# Reshaping a nanobody interface against a VOC domain protein

The starting design was a 123-residue nanobody modelled against a VOC domain-containing protein from Pseudomonadota. All structures and binding changes were computed, not measured in the lab.

Target sequence: MNRFHVHLNVADLEAGIRFYSALFAAEPAVRKPDYAKWMLEDPRVNFAISNTGRAPGIDHLGIQVDAAAALAEFGRRLDAAGTTVVPEEAAICCYAHSDKLWIEDPQGTRWETFHTTGDATTYYAGEAACATDGAACTPHVAAMTPKPATPTASCCAPKSGCC

Starting nanobody: QVQLVESGGGLVQAGGSLRLSCAASESISSFYRMGWFRQAPGPEREFVATIRSSDGRTYYRNSVKGRFTISRDNAKNTVYLQMNNMKPEDTAVYYCAAQGEGRPPLPSDYDYWGQGTQVTVSS

Co-folded model of the target and the binder:
């Protein structure tokens, strides 16, 4: 059964966690220094928030499927309709491994259809792979790993009172 | 500032091969992802192929799978697109692009773009 997905960028993760936990009457299923996710059954929603320094608001929408065959059917259907999809197999984002298809709708809203294949320990791919495969390692790839909230950065969040 | 310069475009007969190069002014391993896009007369730029810097994993548009190969040479700060068994529908301006941070691999999420190189496939 498919699950609707919403991913928001937020300026203050702790305030967001407090608000959405109250709204959903549930604690996050995943909670990290820069990320939180609710997996709701009613409504059937995968709801995620991130504080990665991006502008607050909707980052993307999506449809989570529970099988590779269901994901392939989305790809086939969109190709048949003339919509260009951009695949991202073996993605690491948001503390999860997944296979994804990305689409941009006519309004510029990003959509992903995805099949989660497991947990990950980082927000993005990139830390150790270059040490083993001969690809150059760069601080830039490490800078794309989850941005841990430093105490100073968290202190500057709009609702914290420090900023 | 990041500069990307494509080369290797030109005229090729159907069934032929062509290799595009994209030279970057900075280390290509400092980007999260690089890719090739193309624009034929009319609609928007379309995805062709991408390569993720951390592990070299590649992704392709379905219509080019098996014919095109994206690759990189970090020592030369260059990304390549080897195009084999070319078809008239591959005719387009080809653009190299790069993302500084992890973003969806959609055209609107690339930070840096080259000027483009024309590829024409005659029948």
């Amino acid at each position: 059964m498919n699950r609707f997905h919403v991913h928001l960028n937020v300026a203050d993760l702790e305030a967001g966690i407090r608000f959405y936990s109250a709204l959903f009457a549930a604690e996050p299923a995943v909670r990290k220094p820069d990320y939180a996710k609710w997996m709701l059954e009613d409504p059937r929603v995968n709801f995620a928030i991130s504080n990665t320094g991006r502008a607050p608001g909707i980052d993307h929408l999506g449809i989570q499927v529970d099988a590779a065959a269901a994901l392939a059917e989305f790809g086939r259907r969109l190709d048949a309709a003339g919509t260009t999809v951009v695949p991202e197999e073996a993605a690491i984002c948001c503390y999860a491994h997944s296979d994804k298809l990305w689409i941009e709708d006519p309004q510029g809203t990003r959509w992903e259809t995805f099949h989660t294949t497991g947990d990950a320990t980082t927000y993005y791919a990139g830390e150790a792979a270059c040490a083993t495969d001969g690809a150059a390692c760069t601080p830039h790839v490490a800078a794309m790993t989850p941005k841990p909230a430093t105490p100073t950065a968290s202190c500057c969040a709009p609702k914290s009172g420090c900023c | 500032q990041v500069q990307l310069v494509e080369s290797g475009g030109g005229l090729v007969q159907a069934g032929g091969s062509l290799r595009l190069s994209c030279a970057a002014s900075e280390s290509i391993s400092s980007f999260y992802r690089m890719g090739w896009f193309r624009q034929a007369p009319g609609p928007e730029r379309e995805f062709v192929a991408t390569i993720r810097s951390s592990d070299g994993r590649t992704y392709y548009r379905n219509s080019v799978k098996g014919r095109f190969t994206i690759s990189r040479d970090n020592a030369k700060n260059t990304v390549y697109l080897q195009m084999n068994n070319m078809k008239p529908e591959d005719t387009a301006v080809y653009y190299c692009a790069a993302q500084g941070e992890g973003r969806p691999p959609l055209p609107s999420d690339y930070d840096y773009w080259g000027q483009g190189t024309q590829v024409t496939v005659s029948s």

Numbering runs sequentially along each chain, without an antibody scheme. The nanobody's third binding loop, CDR3, lay across the target strands bearing Trp102, Glu104 and Arg110. CDR2 and framework Phe47 met the target stretch from Val86 to Ala90, while CDR1 reached target Glu88 and Tyr124. Each variant was made from, and compared with, the parent sequence, meaning the best design up to that point.

## CDR3 and CDR2 on the target's strands

Phe31Leu/Arg103Val/Asp109Tyr brought a steep decline in predicted binding. In CDR3, Asp109 had formed a salt bridge with target Arg110, and Arg103 had rested against target Arg54 despite their like charges. Phe31 in CDR1 had only grazed target His140. Losing the salt bridge may have hurt, but the variant could not be placed reliably, so the cause remained open.

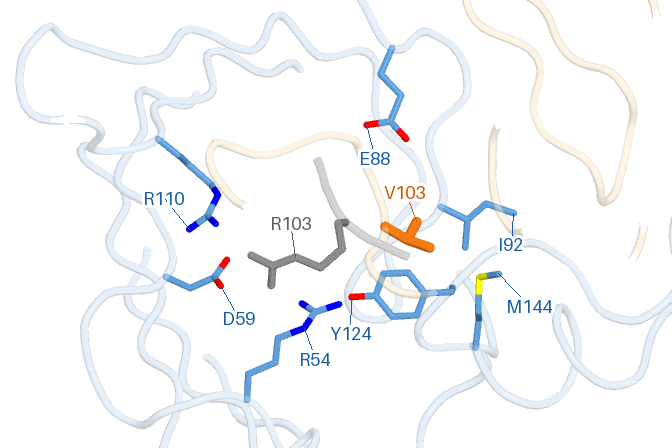
Arg103Val is overlaid on the parent's pose near target Arg54, Asp59 and Arg110, with the old side chain gray, the new one orange and target residues blue. Only one of the repeated predictions is pictured each time, with dashes for its possible hydrogen bonds; the discussion ignores those that don't recur across predictions.

With Tyr59Trp/Ser108Arg, predicted binding went up. In CDR2, Trp59 kept the tyrosine's packing against target Pro87, Glu88 and Glu89 and its hydrogen bond to the Glu89 backbone, and added a further bond to that glutamate. In CDR3, Arg108 replaced serine's hydrogen bond to target Glu104 with a salt bridge and bonded to the backbone of target Gly108, although it approached the positive target Arg110. Either edit could have supplied the gain, and both entered the parent sequence.

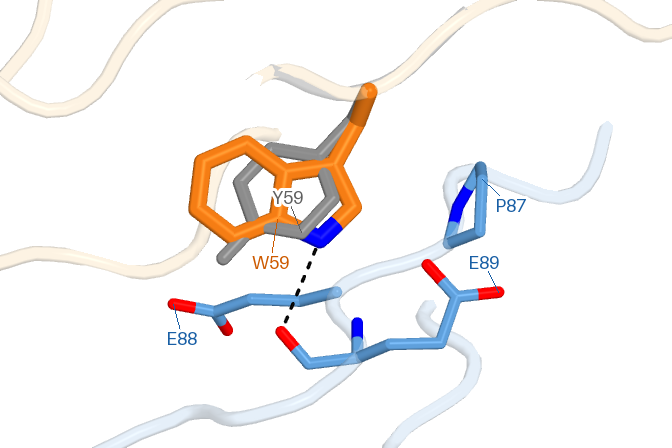
Tyr59Trp is shown beside target Pro87, Glu88 and Glu89, with the old binder overlaid on the new pose.

Pro104Trp, in CDR3, was a predicted improvement. Proline had lain against target Trp102 and Arg110. Tryptophan kept those contacts, extended to target Arg54 and hydrogen-bonded to target Asp59, suggesting that a large ring with a donor suited this polar patch. The nanobody also shifted, gaining framework hydrogen bonds to target Thr84 and losing the salt bridge from its Arg33 to target Glu88. The edit was carried forward.

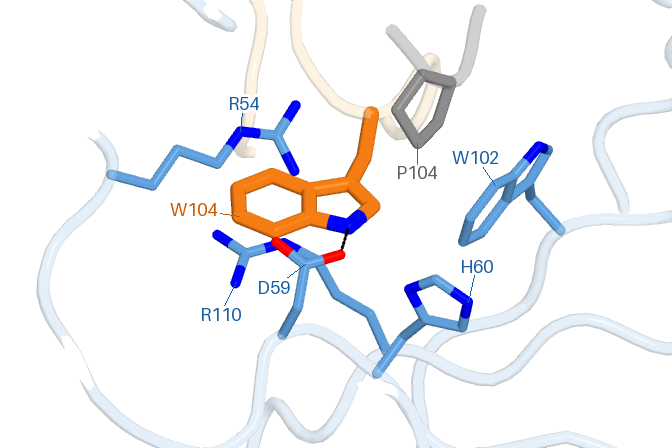
Pro104Trp is shown among target Arg54, Asp59, Trp102 and Arg110.

Trp59Tyr/Arg103Gly/Asp109Gly loosened the modelled hold and was dropped. The restored Tyr59 still lay along target Pro87 to Glu89. Gly103 removed a positive charge near target Arg110, but Gly109 gave up the salt bridge to it. That loss, a more flexible CDR3 or the smaller ring in CDR2 could each have contributed.

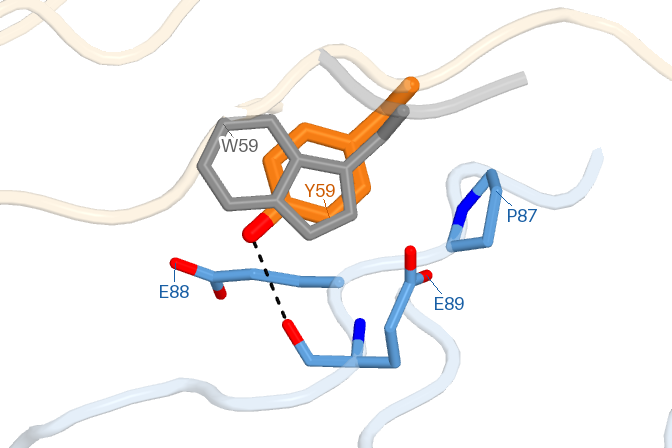
Trp59Tyr is shown against target Pro87, Glu88 and Glu89.

## The CDR1 and CDR2 flanks

Checked in silico, Ser30His/Phe31Leu looked like a wash. Neither CDR1 position held a stable contact with the target in the parent or the variant, which probably explained why their chemistry mattered little. The parent sequence stayed unchanged.

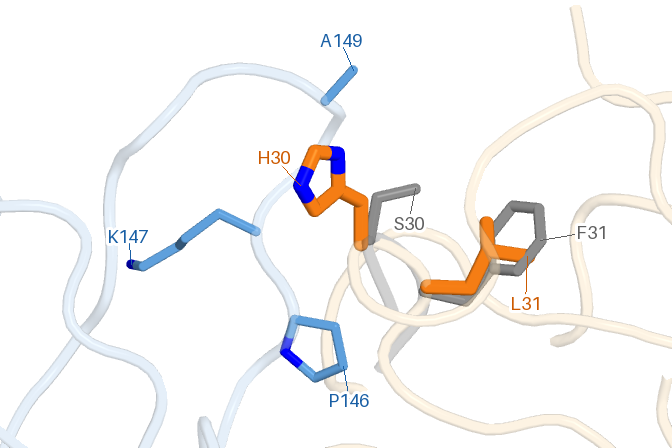
Ser30His/Phe31Leu is shown with target Pro146, Lys147 and Ala149, with the old binder overlaid on the new pose.

Arg57Phe caused a large decline in predicted binding and was discarded. This CDR2 arginine had hydrogen-bonded to the backbone of target Glu89 and Ala90. Phenylalanine lay against both residues, but its side chain had no donor to offer, and the pose moved. Nonpolar contact apparently could not replace arginine's polar reach.

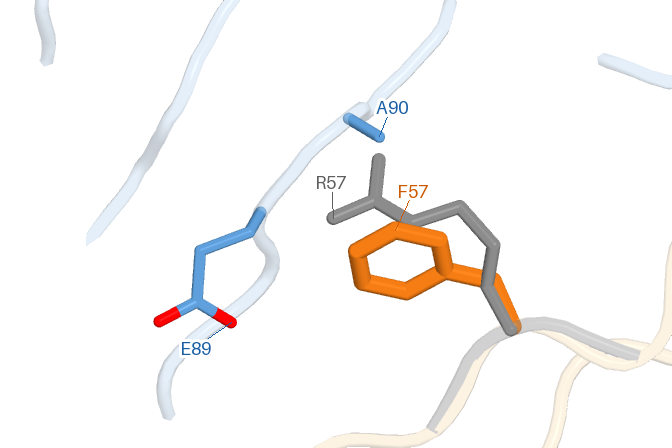
Arg57Phe is shown beside target Glu89 and Ala90, with the old binder overlaid on the new pose.

## The middle of CDR3 and its surroundings

With Glu101Pro/Arg103His/Trp104Thr, computed binding went up. Arg103 had sat near the like charge of target Arg110, whereas His103 settled against target Arg54 and Asp59 and took over the hydrogen bond to Asp59 from binder Trp104. The smaller Thr104 retained only the contact with target Trp102. Pro101 brushed target Met144, Pro146 and Lys147, where glutamate had made no lasting contact.

As the pose adjusted, binder Tyr32 engaged target Tyr124 and Ala125. A mostly neutral histidine plausibly eased repulsion while satisfying the aspartate, although no edit was tested alone. All three joined the parent sequence.

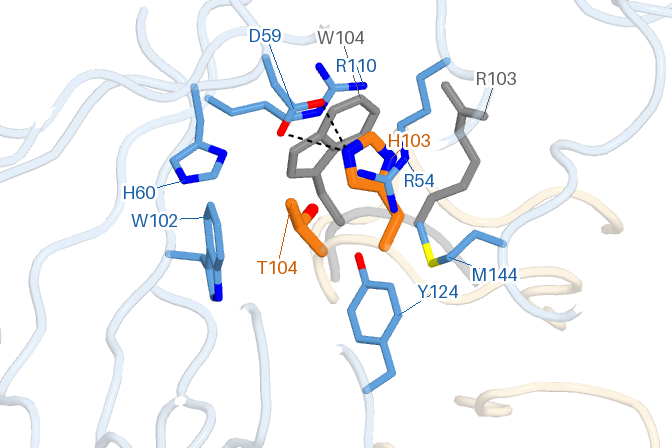
Arg103His and Trp104Thr are shown among target Arg54, Asp59, Trp102 and Arg110.

Ser54Asp/Pro105Ala was a predicted setback and was not kept. In CDR2, Asp54 made fuller contact with target Ala125 and Gly126 than serine had. In CDR3, however, alanine scarcely reached target Val86, Glu88 and Trp102, against which proline had nestled. The lost packing and ring stiffness may have outweighed any benefit.

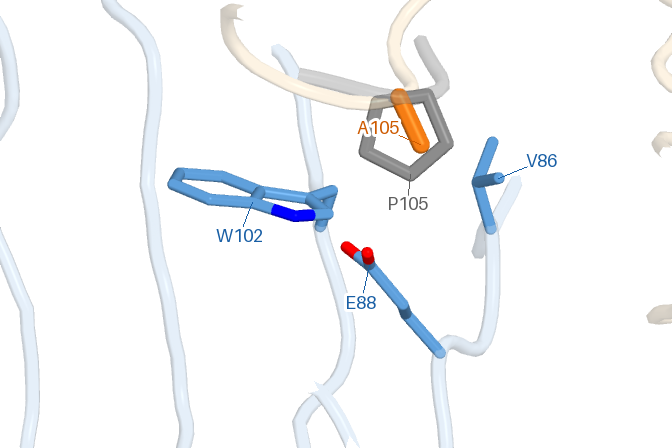
Pro105Ala is shown with target Val86, Glu88 and Trp102.

Ser54Asn/Gly102Leu left the modelled hold looser, so the parent stood. Asn54, like serine, only skimmed the target. The backbone of binder Gly102 had hydrogen-bonded to target Arg54 and Tyr124, and leucine traded the Tyr124 bond for packing. Binder Tyr32 also lost its contacts with target Tyr124 and Ala125, suggesting that the added bulk displaced a useful neighbour.

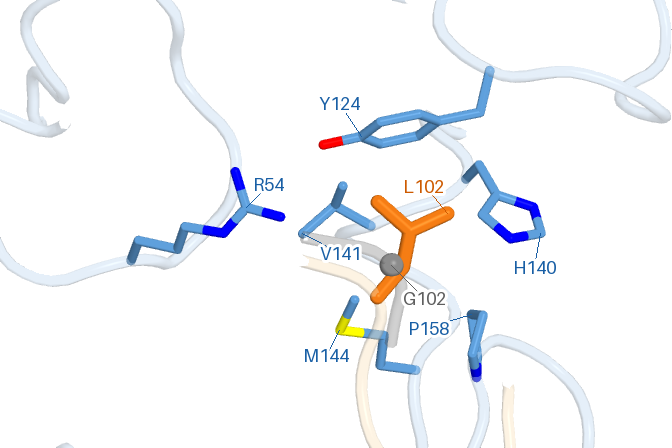
Gly102Leu is shown near target Arg54, Tyr124 and Met144.

In silico, Pro105His/Tyr112Glu looked like a major downgrade and was set aside. His105 still touched target Val86 and Trp102 and bonded to the backbone of target Pro87, but lost proline's contact with target Glu88. Further along CDR3, Tyr112 had leaned on target Lys147, while glutamate found no stable partner despite its complementary charge. Either loss of packing could have mattered.

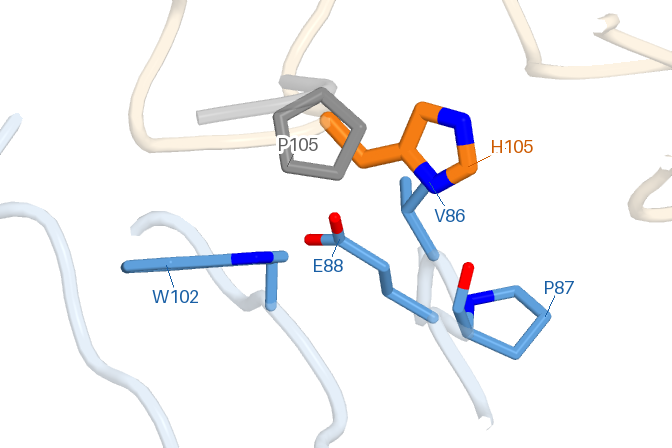
Pro105His is shown beside target Val86, Pro87, Glu88 and Trp102.

Arg57Tyr/Pro105Tyr produced a sharp decline in predicted binding and was also dropped. Arg57 had rested on target Ala90, and Pro105 against target Val86, Glu88 and Trp102. No dependable pose emerged to show what the tyrosines did, though the result fitted the earlier losses involving both positions.

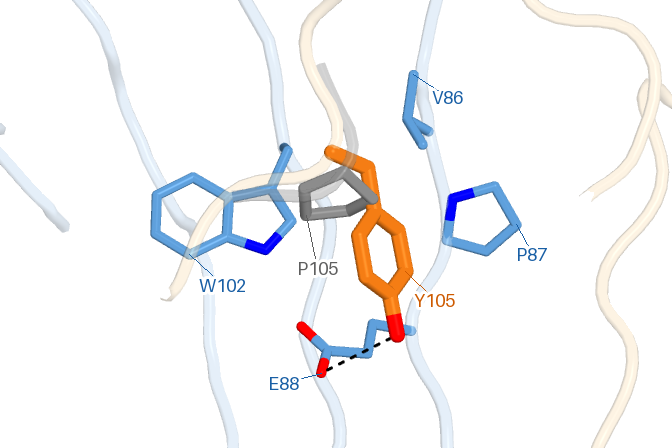
Pro105Tyr is shown with target Val86, Glu88 and Trp102.

With Tyr32Thr/Pro101Arg/Asp111Ile, predicted binding fell far below the parent's. In CDR3, light contacts gave way to closer ones: Arg101 formed a salt bridge with target Glu127 and a hydrogen bond with target His140, and Ile111 met target Met144. In CDR1, however, Thr32 lost tyrosine's packing against target Tyr124 and Ala125 and its bond to the Ala125 backbone. The new contacts may have been poor compensation for that ring, and none of the edits was kept.

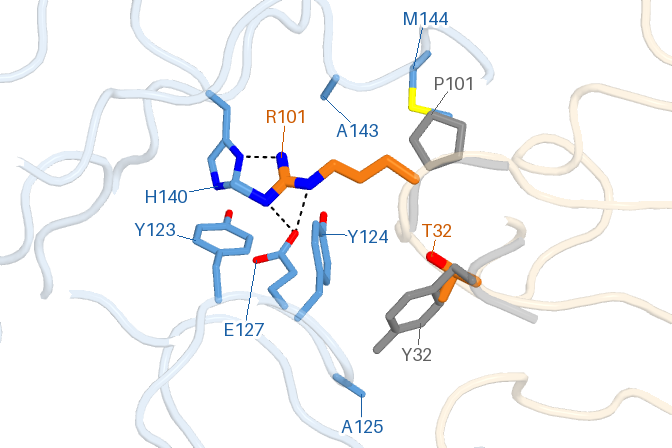
Pro101Arg and Tyr32Thr are shown among target Tyr124, Ala125, Glu127 and His140.

Pro101Phe/Gly102Val/Leu106Arg made the computed hold much looser and was discarded. Leu106 had packed against target Trp102, Ile103 and Arg110, so arginine there risked charge repulsion. Valine may also have strained the backbone through which Gly102 bonded to target Arg54 and Tyr124, while Pro101 had had little contact to lose. Without a trustworthy pose, these explanations remained guesses.

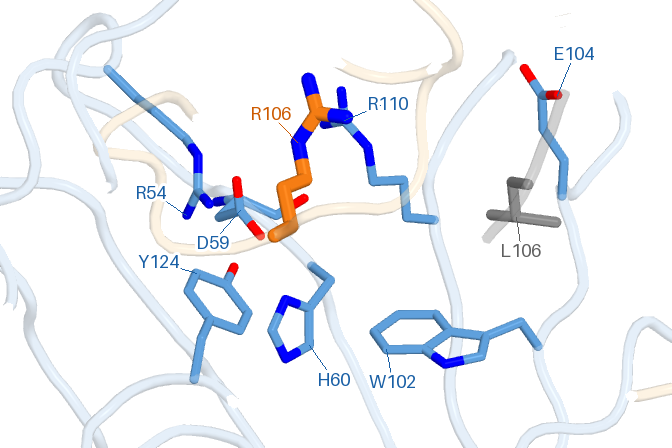
Leu106Arg is overlaid on the parent's pose near target Trp102, Glu104 and Arg110.

## Packing along target Pro87 and Trp102

Trp59Lys/Pro101Ser/Gly102Ile looked like a severe downgrade in silico and was not adopted. Lys59 gained a salt bridge to target Glu89 but gave up tryptophan's hydrogen bonds and its spread over target Pro87 and Glu88. Ser101 made no lasting contact. Ile102 echoed the earlier leucine, as the backbone bond to target Tyr124 vanished and binder Tyr32 disengaged. That repetition suggested crowding at binder position 102, without isolating it as the cause.

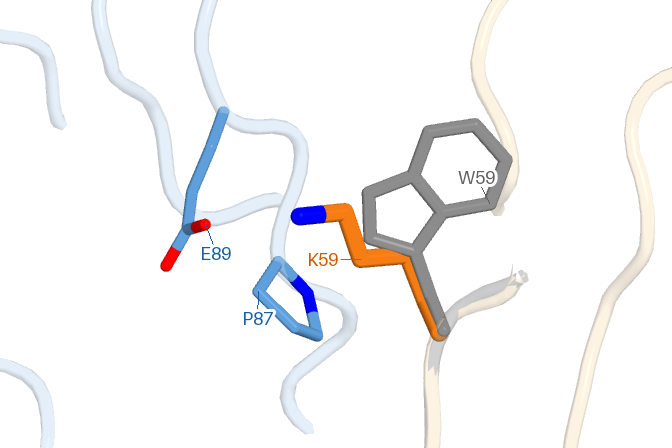
Trp59Lys is shown beside target Pro87 and Glu89, with the old binder overlaid on the new pose.

Leu106Val led to a decline in predicted binding and was left out. The shorter CDR3 side chain kept its contact with target Trp102 and picked up target Glu104, but no longer reached target Ile103 or Arg110. Binder Arg52 also lost its bond to the backbone of target Ala90. Length and shape seemed to matter here as well as hydrophobicity.

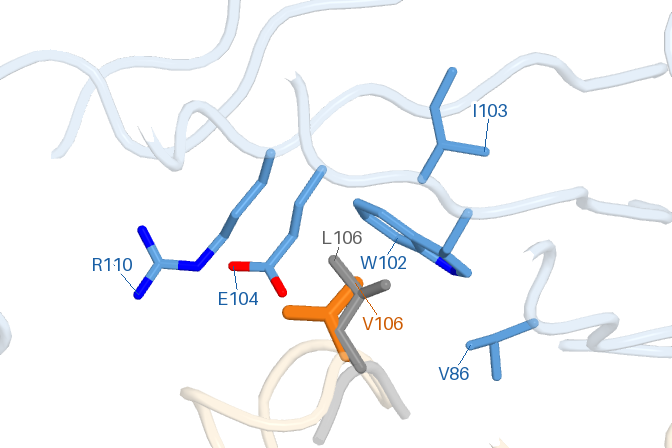
Leu106Val is shown among target Trp102, Ile103, Glu104 and Arg110.

## The whole interface

The best design carried Tyr59Trp/Glu101Pro/Arg103His/Pro104Thr/Ser108Arg relative to the start. Its predicted binding was far better, and its interface was modelled with confidence.

Final nanobody: QVQLVESGGGLVQAGGSLRLSCAASESISSFYRMGWFRQAPGPEREFVATIRSSDGRTWYRNSVKGRFTISRDNAKNTVYLQMNNMKPEDTAVYYCAAQGPGHTPLPRDYDYWGQGTQVTVSS

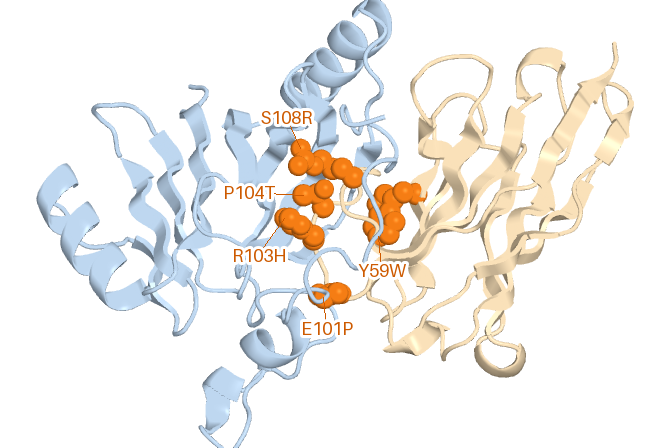
The final complex is shown with the target pale blue, the binder pale orange and the side chains that differ from the start as orange spheres.

In CDR3, the predictions favored Pro105 and Leu106 fitted around target Trp102, with Gly102 leaving room near target Tyr124. They also favored a hydrogen-bond donor for target Asp59, supplied by binder Trp104 or, in the best design, by His103 beside a small Thr104. Complementary charges completed this face, with binder Arg108 paired to target Glu104 and binder Asp109 to target Arg110.

Outside CDR3, the favored binder laid the broad ring of Trp59 along target Pro87 to Glu89, kept the long, polar Arg57 beside target Ala90, and set the aromatic Tyr32 against target Tyr124 and Ala125.

The clearest things to avoid, from single edits, were phenylalanine at binder position 57 and valine at 106. Combined edits argued more tentatively against adding bulk at 102 or replacing binder Tyr32, Pro105 or Asp109. New salt bridges did not rescue predicted binding in variants that had given up established aromatic packing and backbone hydrogen bonds.